# Swaps in a minibinder against a bacterial dehydrogenase-domain protein

The target is a 3-hydroxyacyl-CoA dehydrogenase C-terminal domain-containing protein from a Solirubrobacterales bacterium. Its site is mostly helical, with nonpolar surface flanked by charged side chains.

Target sequence: MVIAGDTMIAEDLRGAAAAAGWDVREPADAEGELAMLCVDCGADPDGPPLQGAPLAILCAQGALADLDSGGSAAGFHALPGSGLVELTRGEGSSPAACAGAERFFASLGRHTAWVGDAPGLVLGRIVCQIVNESAFAVGEGVGCAADVDTGMVLGLNHPRGPLQWADAIGLDHVLAVLDALQEHYREERYRAAPLLRRMVAEGRLGAATGAGFHDHAADCG

Starting binder: GGDYEELIRIIEDFIRVIVKLVVRAVKAGLSVEEFRDLLERELRKYIRLFEEVAEKIEKRRRRRR

Predicted structure:
């Protein structure tokens, strides 16, 4: 099993795969070995190639159709705190990539569902917009992050505050999906909140950096 | 497909409206009853629209079969 990328989503998947008993390798450490599946969470395009194995691509910075230059990959989107992994395929997606992705994510205890192709697929597209509207409210001074999260939990029976969920996902991931949706659809609804963009530029990416919409520095361990 | 895209679009429109209502209600200090009344009114509009689109999808699928 090869997992590529340096984001919170990639680290989450490496941890889950190792806990499930997979032999997880970086692309450079798997050279000359045939992996069952390569999972690309945003690998450096100038880095070692993900060759010789079925490929699953994280659909965050684009739709599968935008990201899959080879045309044979499966696409996925997964968020921390969700037991659902969404899968997508194009006309050229290989049976091995599709079956391999489905088997891998099921082995992590995740439910899988095949959905239509888009940046963030379905759940990521929806969650990132909830985060974005909440970020607009914070940035415009309507309420603080805690007030917005409390309102969403109590008023809508939301399972967790959207801004707290954003801190667990990574604000850079949320921004990447929104920017990809904006590029893909060219609609105002996908324009990222100025606060979100500023926080990412400042390196305030959420729980992994000790700060996001909420303060996580007290949880250092 | 295009049929599911239309349903996703309805959900996306609802997200923009409902998040703004929640935040406005928190800032304005609306009572639970006032908030529920506003929410119910907006939700009813989107449920009706969702049902209309879902019915069109079902009619198209039955004709194909």
């Amino acid at each position: 099993m090869v997992i590529a990328g340096d984001t919170m989503i990639a680290e989450d998947l490496r941890g889950a795969a190792a806990a499930a008993g997979w032999d997880v390798r970086e692309p450079a450490d798997a050279e000359g070995e045939l992996a069952m599946l390569c999972v690309d969470c945003g690998a450096d395009p100038d880095g070692p190639p993900l060759q010789g194995a079925p490929l699953a691509i994280l659909c965050a910075q684009g739709a599968l159709a935008d990201l899959d230059s080879g045309g044979s990959a499966a696409g996925f989107h997964a968020l921390p705190g969700s037991g659902l992994v969404e899968l997508t395929r194009g006309e050229g997606s290989s049976p091995a990539a599709c079956a391999g992705a489905e088997r891998f994510f099921a082995s992590l205890g995740r439910h899988t569902a095949w959905v239509g192709d888009a940046p963030g697929l379905v759940l990521g597209r929806i969650v990132c917009q909830i985060v974005n509207e909440s970020a607009f409210a914070v940035g415009e001074g309507v309420g603080c992050a805690a007030d917005v999260d409390t309102g969403m939990v109590l008023g809508l029976n939301h399972p967790r505050g959207p801004l707290q969920w954003a801190d667990a996902i990574g604000l850079d991931h949320v921004l990447a999906v929104l920017d990809a949706l904006q590029e893909h659809y060219r609609e105002e609804r996908y324009r990222a909140a100025p606060l979100l963009r500023r926080m990412v530029a400042e390196g305030r990416l959420g729980a992994a950096t000790g700060a996001g919409f909420h303060d996580h520095a007290a949880d250092c361990g | 497909g295009g049929d599911y895209e239309e349903l996703i679009r309805i959900i996306e429109d609802f997200i923009r409206v409902i998040v703004k209502l929640v935040v406005r209600a928190v800032k304005a200090g609306l009572s639970v009853e006032e908030f529920r009344d506003l929410l119910e009114r907006e939700l009813r509009k989107y449920i009706r629209l969702f049902e209309e689109v879902a019915e069109k999808i079902e009619k198209r699928r039955r004709r194909r079969r």

The 65-residue binder meets the site mainly through helix 1, with support from helix 2. Below, residues numbered above 100 are the target's, and the rest are the binder's. Each design applies swaps to the incumbent, the best design so far. All structures and binding changes are computed, and none is confirmed by measurement.

## Design 1

I8V, R9E and E12Q, all in helix 1, reduce predicted target engagement. In the incumbent, I8 rests on R125, R9 pairs with E187, and E12 bridges R125 and R189 while hydrogen-bonding to Q129 and Y190. The variant cannot be placed reliably, so losing E12's charge is only one plausible cause.

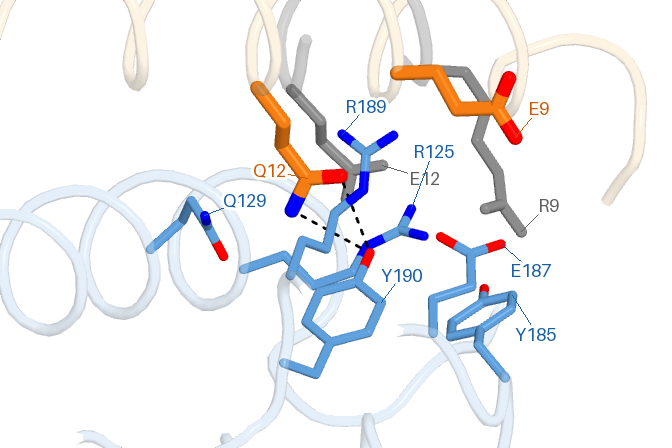
E12Q and R9E near target R125, E187 and R189, with old side chains gray, new ones orange and target residues blue. The close-ups each come from a single predicted structure, whose polar contacts are dashed; the description keeps to bonds found in a majority of the models.

## Design 2

Carrying E12R and K27I, the binder is expected to attach less firmly. Its pose is uncertain, but arginine at 12 would face two target arginines and probably be repelled. The effect of replacing K27, which lies against V142, cannot be separated out.

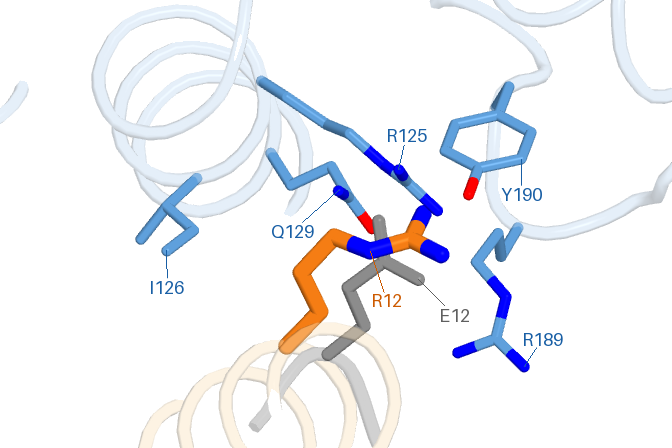
E12R near target R125, Q129 and R189, with the variant laid onto the earlier pose.

## Design 3

Computationally, the binder with F35M and L39Y in helix 2 binds more favorably and becomes the incumbent. M35 gives up phenylalanine's contact with G155, while Y39 keeps leucine's contact with L156. The larger ring may cover L156 better, though the contacts do not establish this.

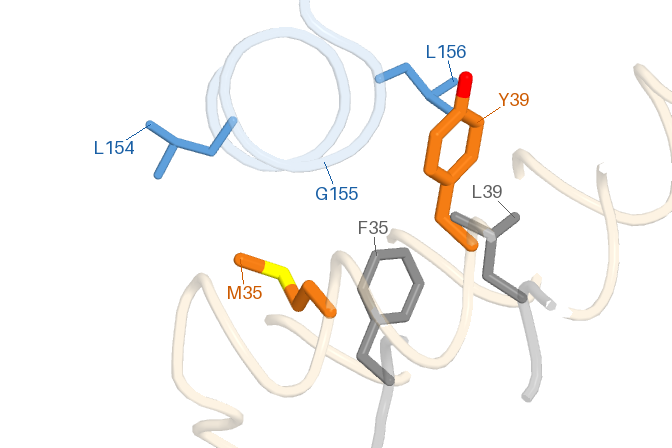
L39Y and F35M beside target L154, G155 and L156.

## Design 4

With I15K and V32A, predicted engagement falls sharply. The incumbent sets I15 against I126 and I130, and V32 against L154. No dependable pose emerges, but placing a charge among isoleucines and shortening a nonpolar contact could both be costly.

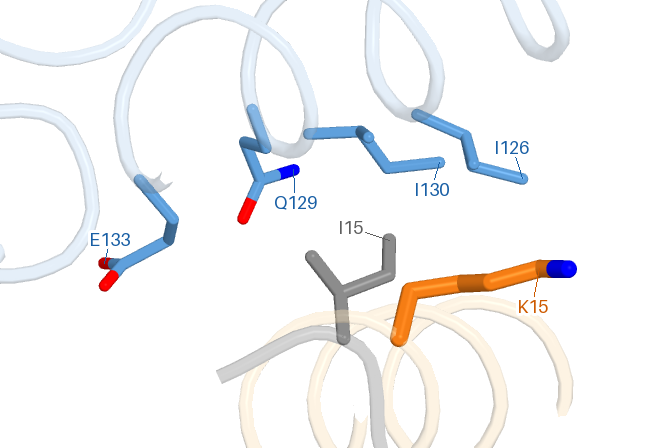
I15K among target I126, Q129, I130 and E133.

## Design 5

Carrying V26Y alone, the binder is predicted to attach far more firmly, and the swap is kept. Valine, late in helix 1, reaches only D147, whereas tyrosine spans D147, T150, G151 and L154. Glycine's lack of a side chain likely leaves room for the ring. Elsewhere, K20 gains a salt bridge to E140, while V22 and V23 lose some packing.

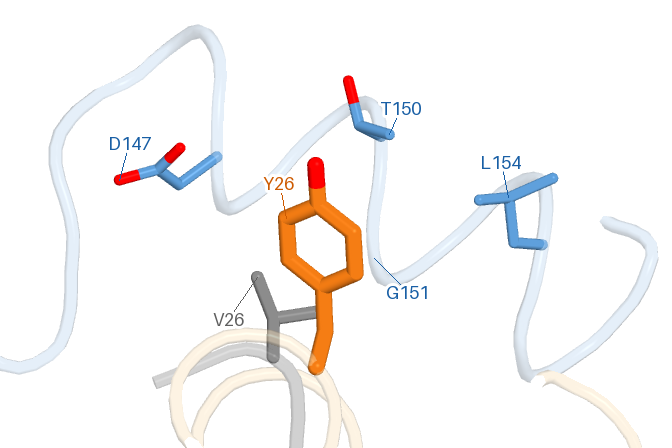
V26Y beside target D147, T150, G151 and L154.

## Design 6

Computationally, G1Y with R36L binds far less favorably than the incumbent. The terminal G1 only grazes G116, as R36 does L154, G155 and N157, and neither replacement holds a contact. V32 also leaves L154 and Y39 loses its hydrogen bond to the G155 backbone, suggesting that helix 2 sits less well.

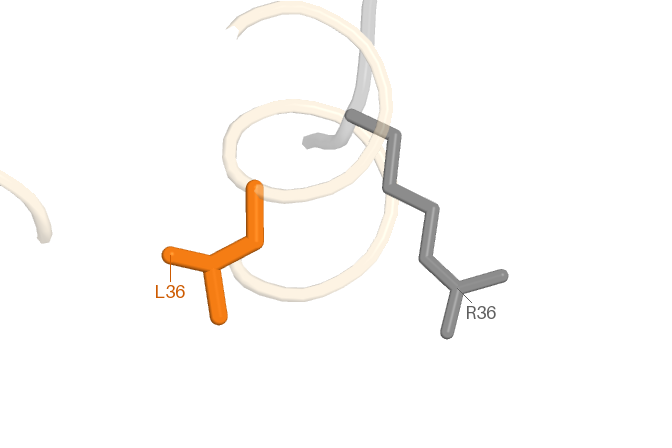
R36L with the old binder laid onto the new pose and no target residue close enough to draw.

## Design 7

R9M and V23N greatly reduce predicted engagement. M9 escapes the like charges of R125 and R189 and lies against Y185 and R189, but forfeits the E187 salt bridge. N23 meets A137 instead of V142 and V148, a nonpolar pair that probably suits valine better than an amide.

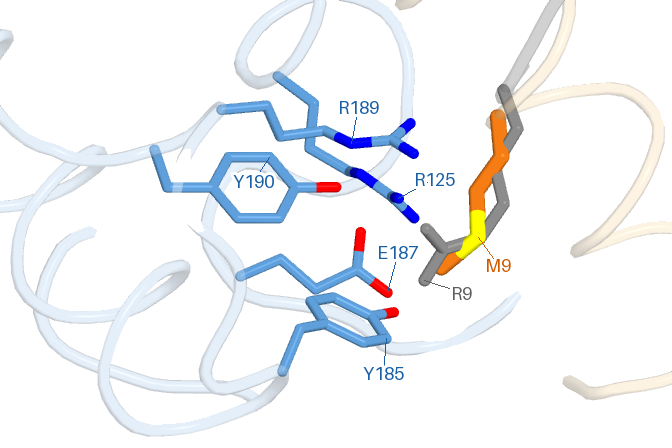
R9M near target R125, Y185, E187 and R189.

## Design 8

Carrying I8L and Y26R, the binder is expected to attach far less firmly. L8 keeps R125 but loses V122. R26 merely brushes D147, T150 and G151, despite D147's opposite charge. A flexible, charged chain seems a poor substitute for the ring, although I8L may share the cost.

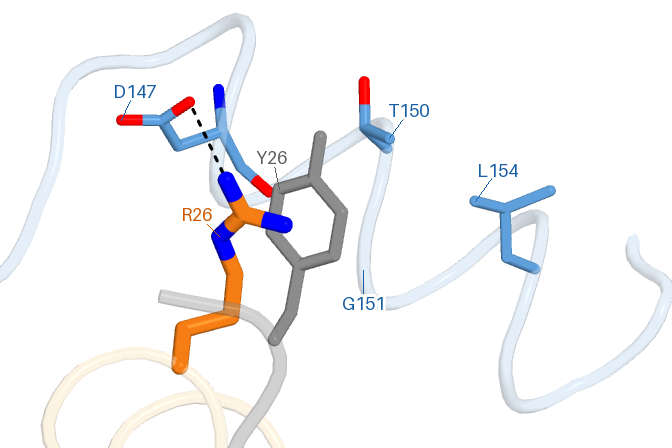
Y26R beside target D147, T150, G151 and L154.

## Design 9

Computed binding with E5Q, R16L and I18K is far less favorable. Q5 trades the R125 salt bridge for a hydrogen bond, and L16 leaves R189 to skim E133. K18 still meets L156, but puts a charge where isoleucine offered a nonpolar surface, a plausible penalty.

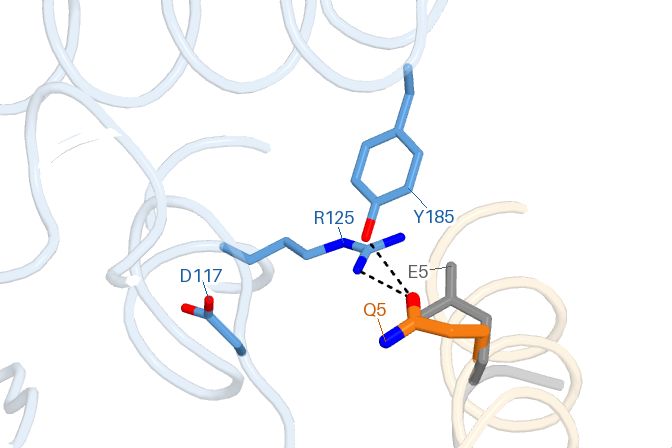
E5Q near target D117, R125 and Y185.

## Design 10

E5I leaves predicted engagement about the same, so the incumbent stays. Glutamate pairs with R125 and rests on Y185, while isoleucine scarcely reaches either. That salt bridge appears dispensable, perhaps offset by new packing from R9, R16 and V19.

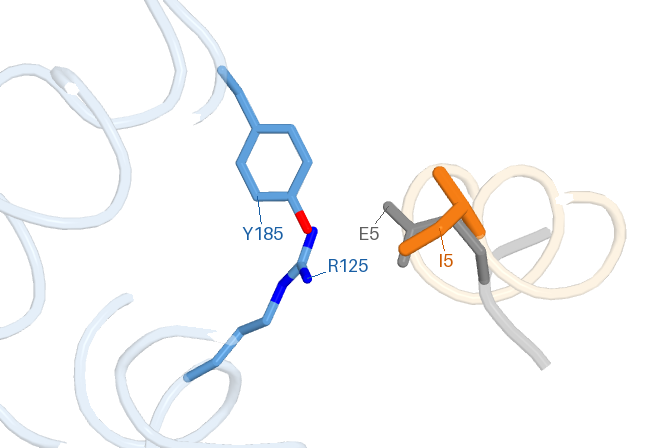
E5I beside target R125 and Y185.

## Design 11

Carrying E12L, R16I and R24D, the binder is predicted to attach far less firmly. L12 keeps glutamate's neighbors but none of its salt bridges or hydrogen bonds, suggesting that filling this space is insufficient. Meanwhile, I16 shifts from R189 to E133 and D24 nearly loses V142, so the cause may be shared.

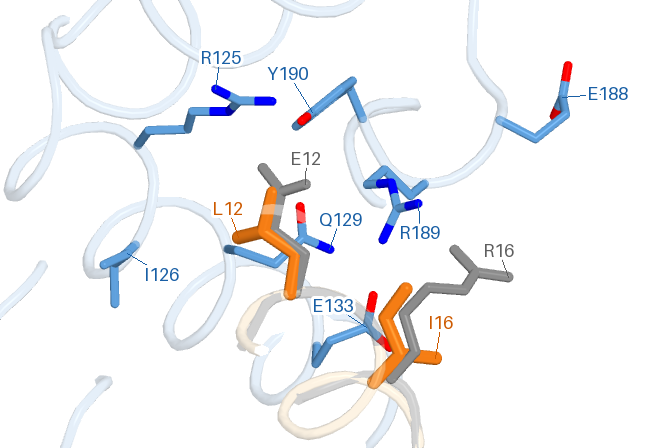
E12L and R16I near target R125, E133, R189 and Y190.

## Design 12

Computationally, I15V with K27H binds less favorably. The shorter V15 retains I130 and exchanges E133 for I126. H27 still touches D147 but lacks lysine's salt bridge, as expected of a mostly neutral side chain. Either change could matter.

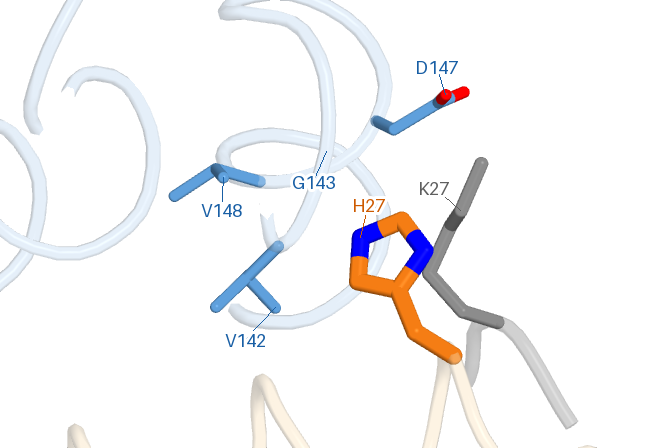
K27H near target V142, G143, D147 and V148.

## Design 13

Y4Q and I11V improve predicted engagement, and both are carried forward. Y4 has no lasting contact, whereas Q4 lies against G116 and V122 and hydrogen-bonds to the G116 backbone. V11 preserves the contact with I126. The amide may anchor the start of helix 1, though its contribution is not isolated.

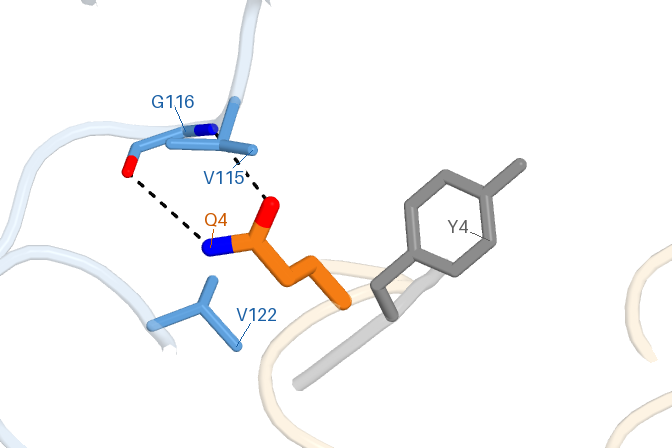
Y4Q beside target V115, G116 and V122.

## Design 14

Carrying G2P, E5D and I8V, the binder is expected to attach more firmly and becomes the incumbent. Position 2 stays off the target, D5 reproduces glutamate's bonds to R125 and Y185, and V8 keeps R125 but loses V122. These contacts do not explain the gain.

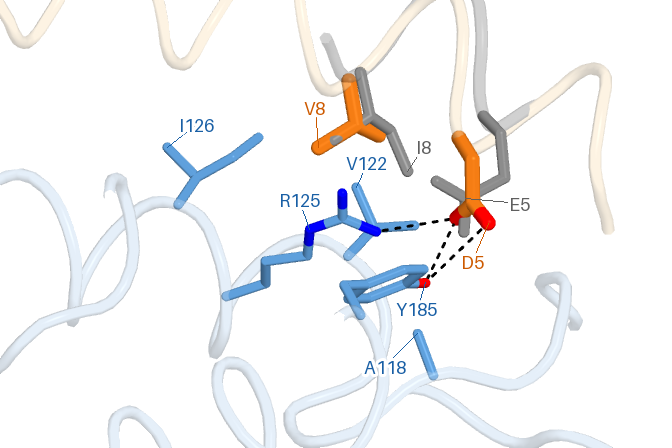
E5D and I8V near target V122, R125 and Y185.

## Design 15

Computationally, R16L with R36Q binds comparably to the incumbent, which stays. L16 keeps E133 but releases R189. Like arginine, Q36 hydrogen-bonds to the L154 backbone and rests on G155, so that role apparently needs no charge.

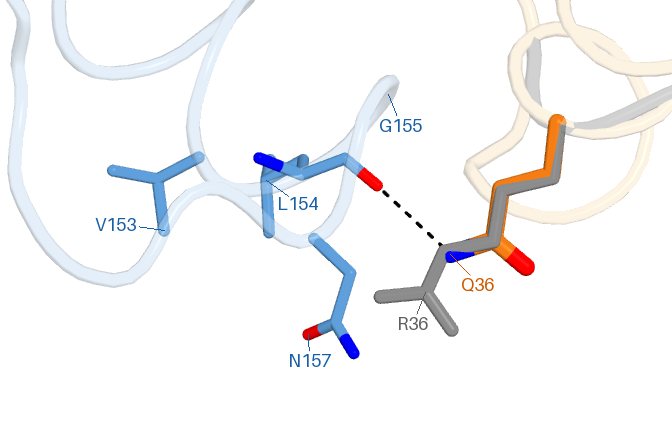
R36Q beside target V153, L154, G155 and N157.

## Design 16

V11A, R16E and Y39L reduce predicted engagement. A11 still reaches I126, and E16 leaves E133 while gaining a salt bridge to R189. L39 touches G155 and L156, but M35 loses G151. The smaller side chains at 11 and 39 may cost more than the new charge pair returns.

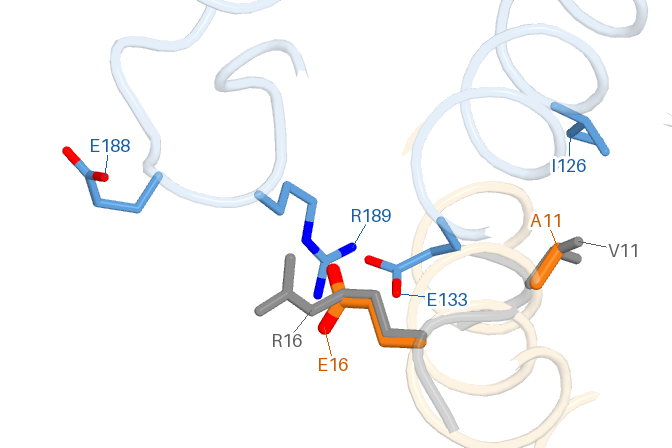
R16E and V11A near target I126, E133 and R189.

## Design 17

Carrying E12Y, V23A and Y26L, the binder is predicted to attach far less firmly. The swaps remove the acid between R125 and R189, shorten the side chain on V142 and V148, and take the ring off G151. Without a trustworthy pose, these remain possible causes only.

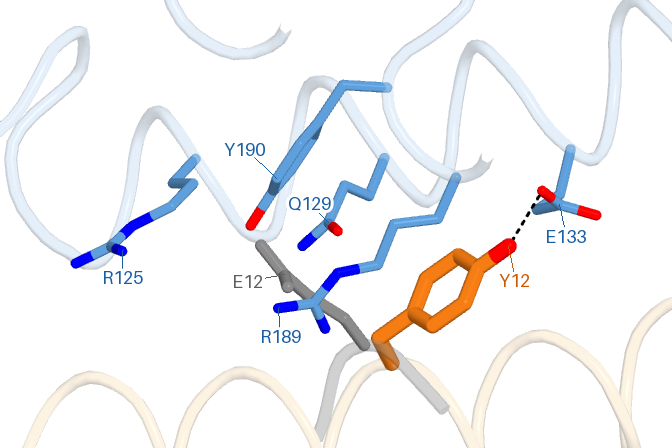
E12Y near target R125, Q129, R189 and Y190.

## Design 18

Computed binding with R16L and Y39L is less favorable. L16 again keeps only E133, while L39 meets G155 and L156, and M35 again loses G151. Because R16L is tolerated alongside R36Q in design 15, losing the tyrosine is the likelier cause.

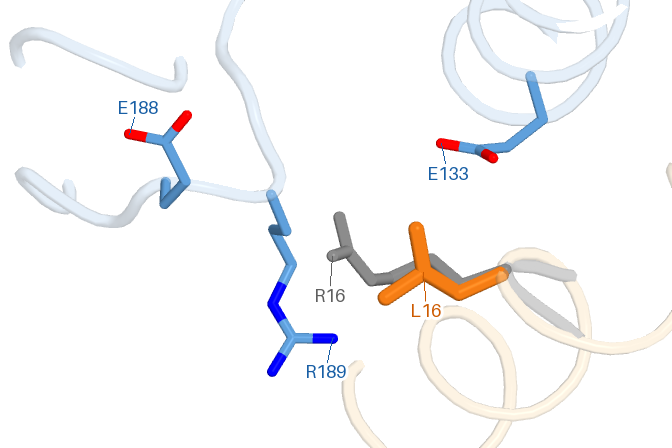
R16L near target E133, E188 and R189.

## What the predictions favor

Design 14 is the best overall, with a confidently modelled interface and far better predicted binding than the start. It carries G2P, Y4Q, E5D, I8V, I11V, V26Y, F35M and L39Y.

Final binder: GPDQDELVRIVEDFIRVIVKLVVRAYKAGLSVEEMRDLYERELRKYIRLFEEVAEKIEKRRRRRR

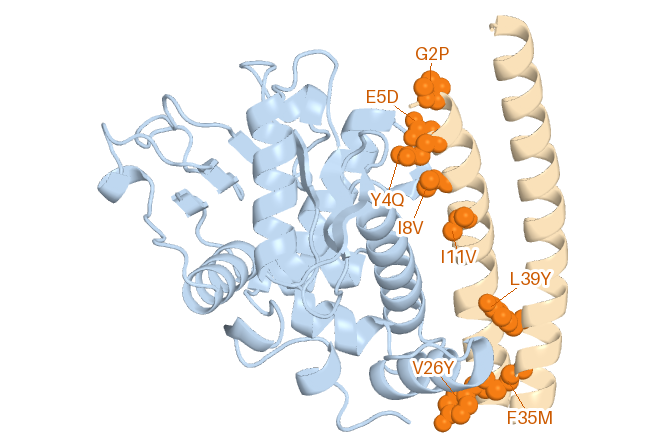
The final complex, with the target pale blue, the binder pale orange and side chains that differ from the start as orange spheres.

The predictions most clearly favor tyrosine at binder position 26, lying across target G151. Evidence from combined swaps also supports glutamate at 12 between R125 and R189, and nonpolar side chains at 15, 18 and 23 against I130, L156 and the V142/V148 pair, respectively. Around that core, the favored designs have glutamine at 4 for the G116 backbone, lysine at 27 for D147, a hydrogen-bond donor at 36 and tyrosine at 39. Positions 5 and 16 appear more forgiving.

The predictions argue against removing or reversing the charge at 12, putting charged or polar groups on the nonpolar face of helix 1, and giving up the rings at 26 and 39.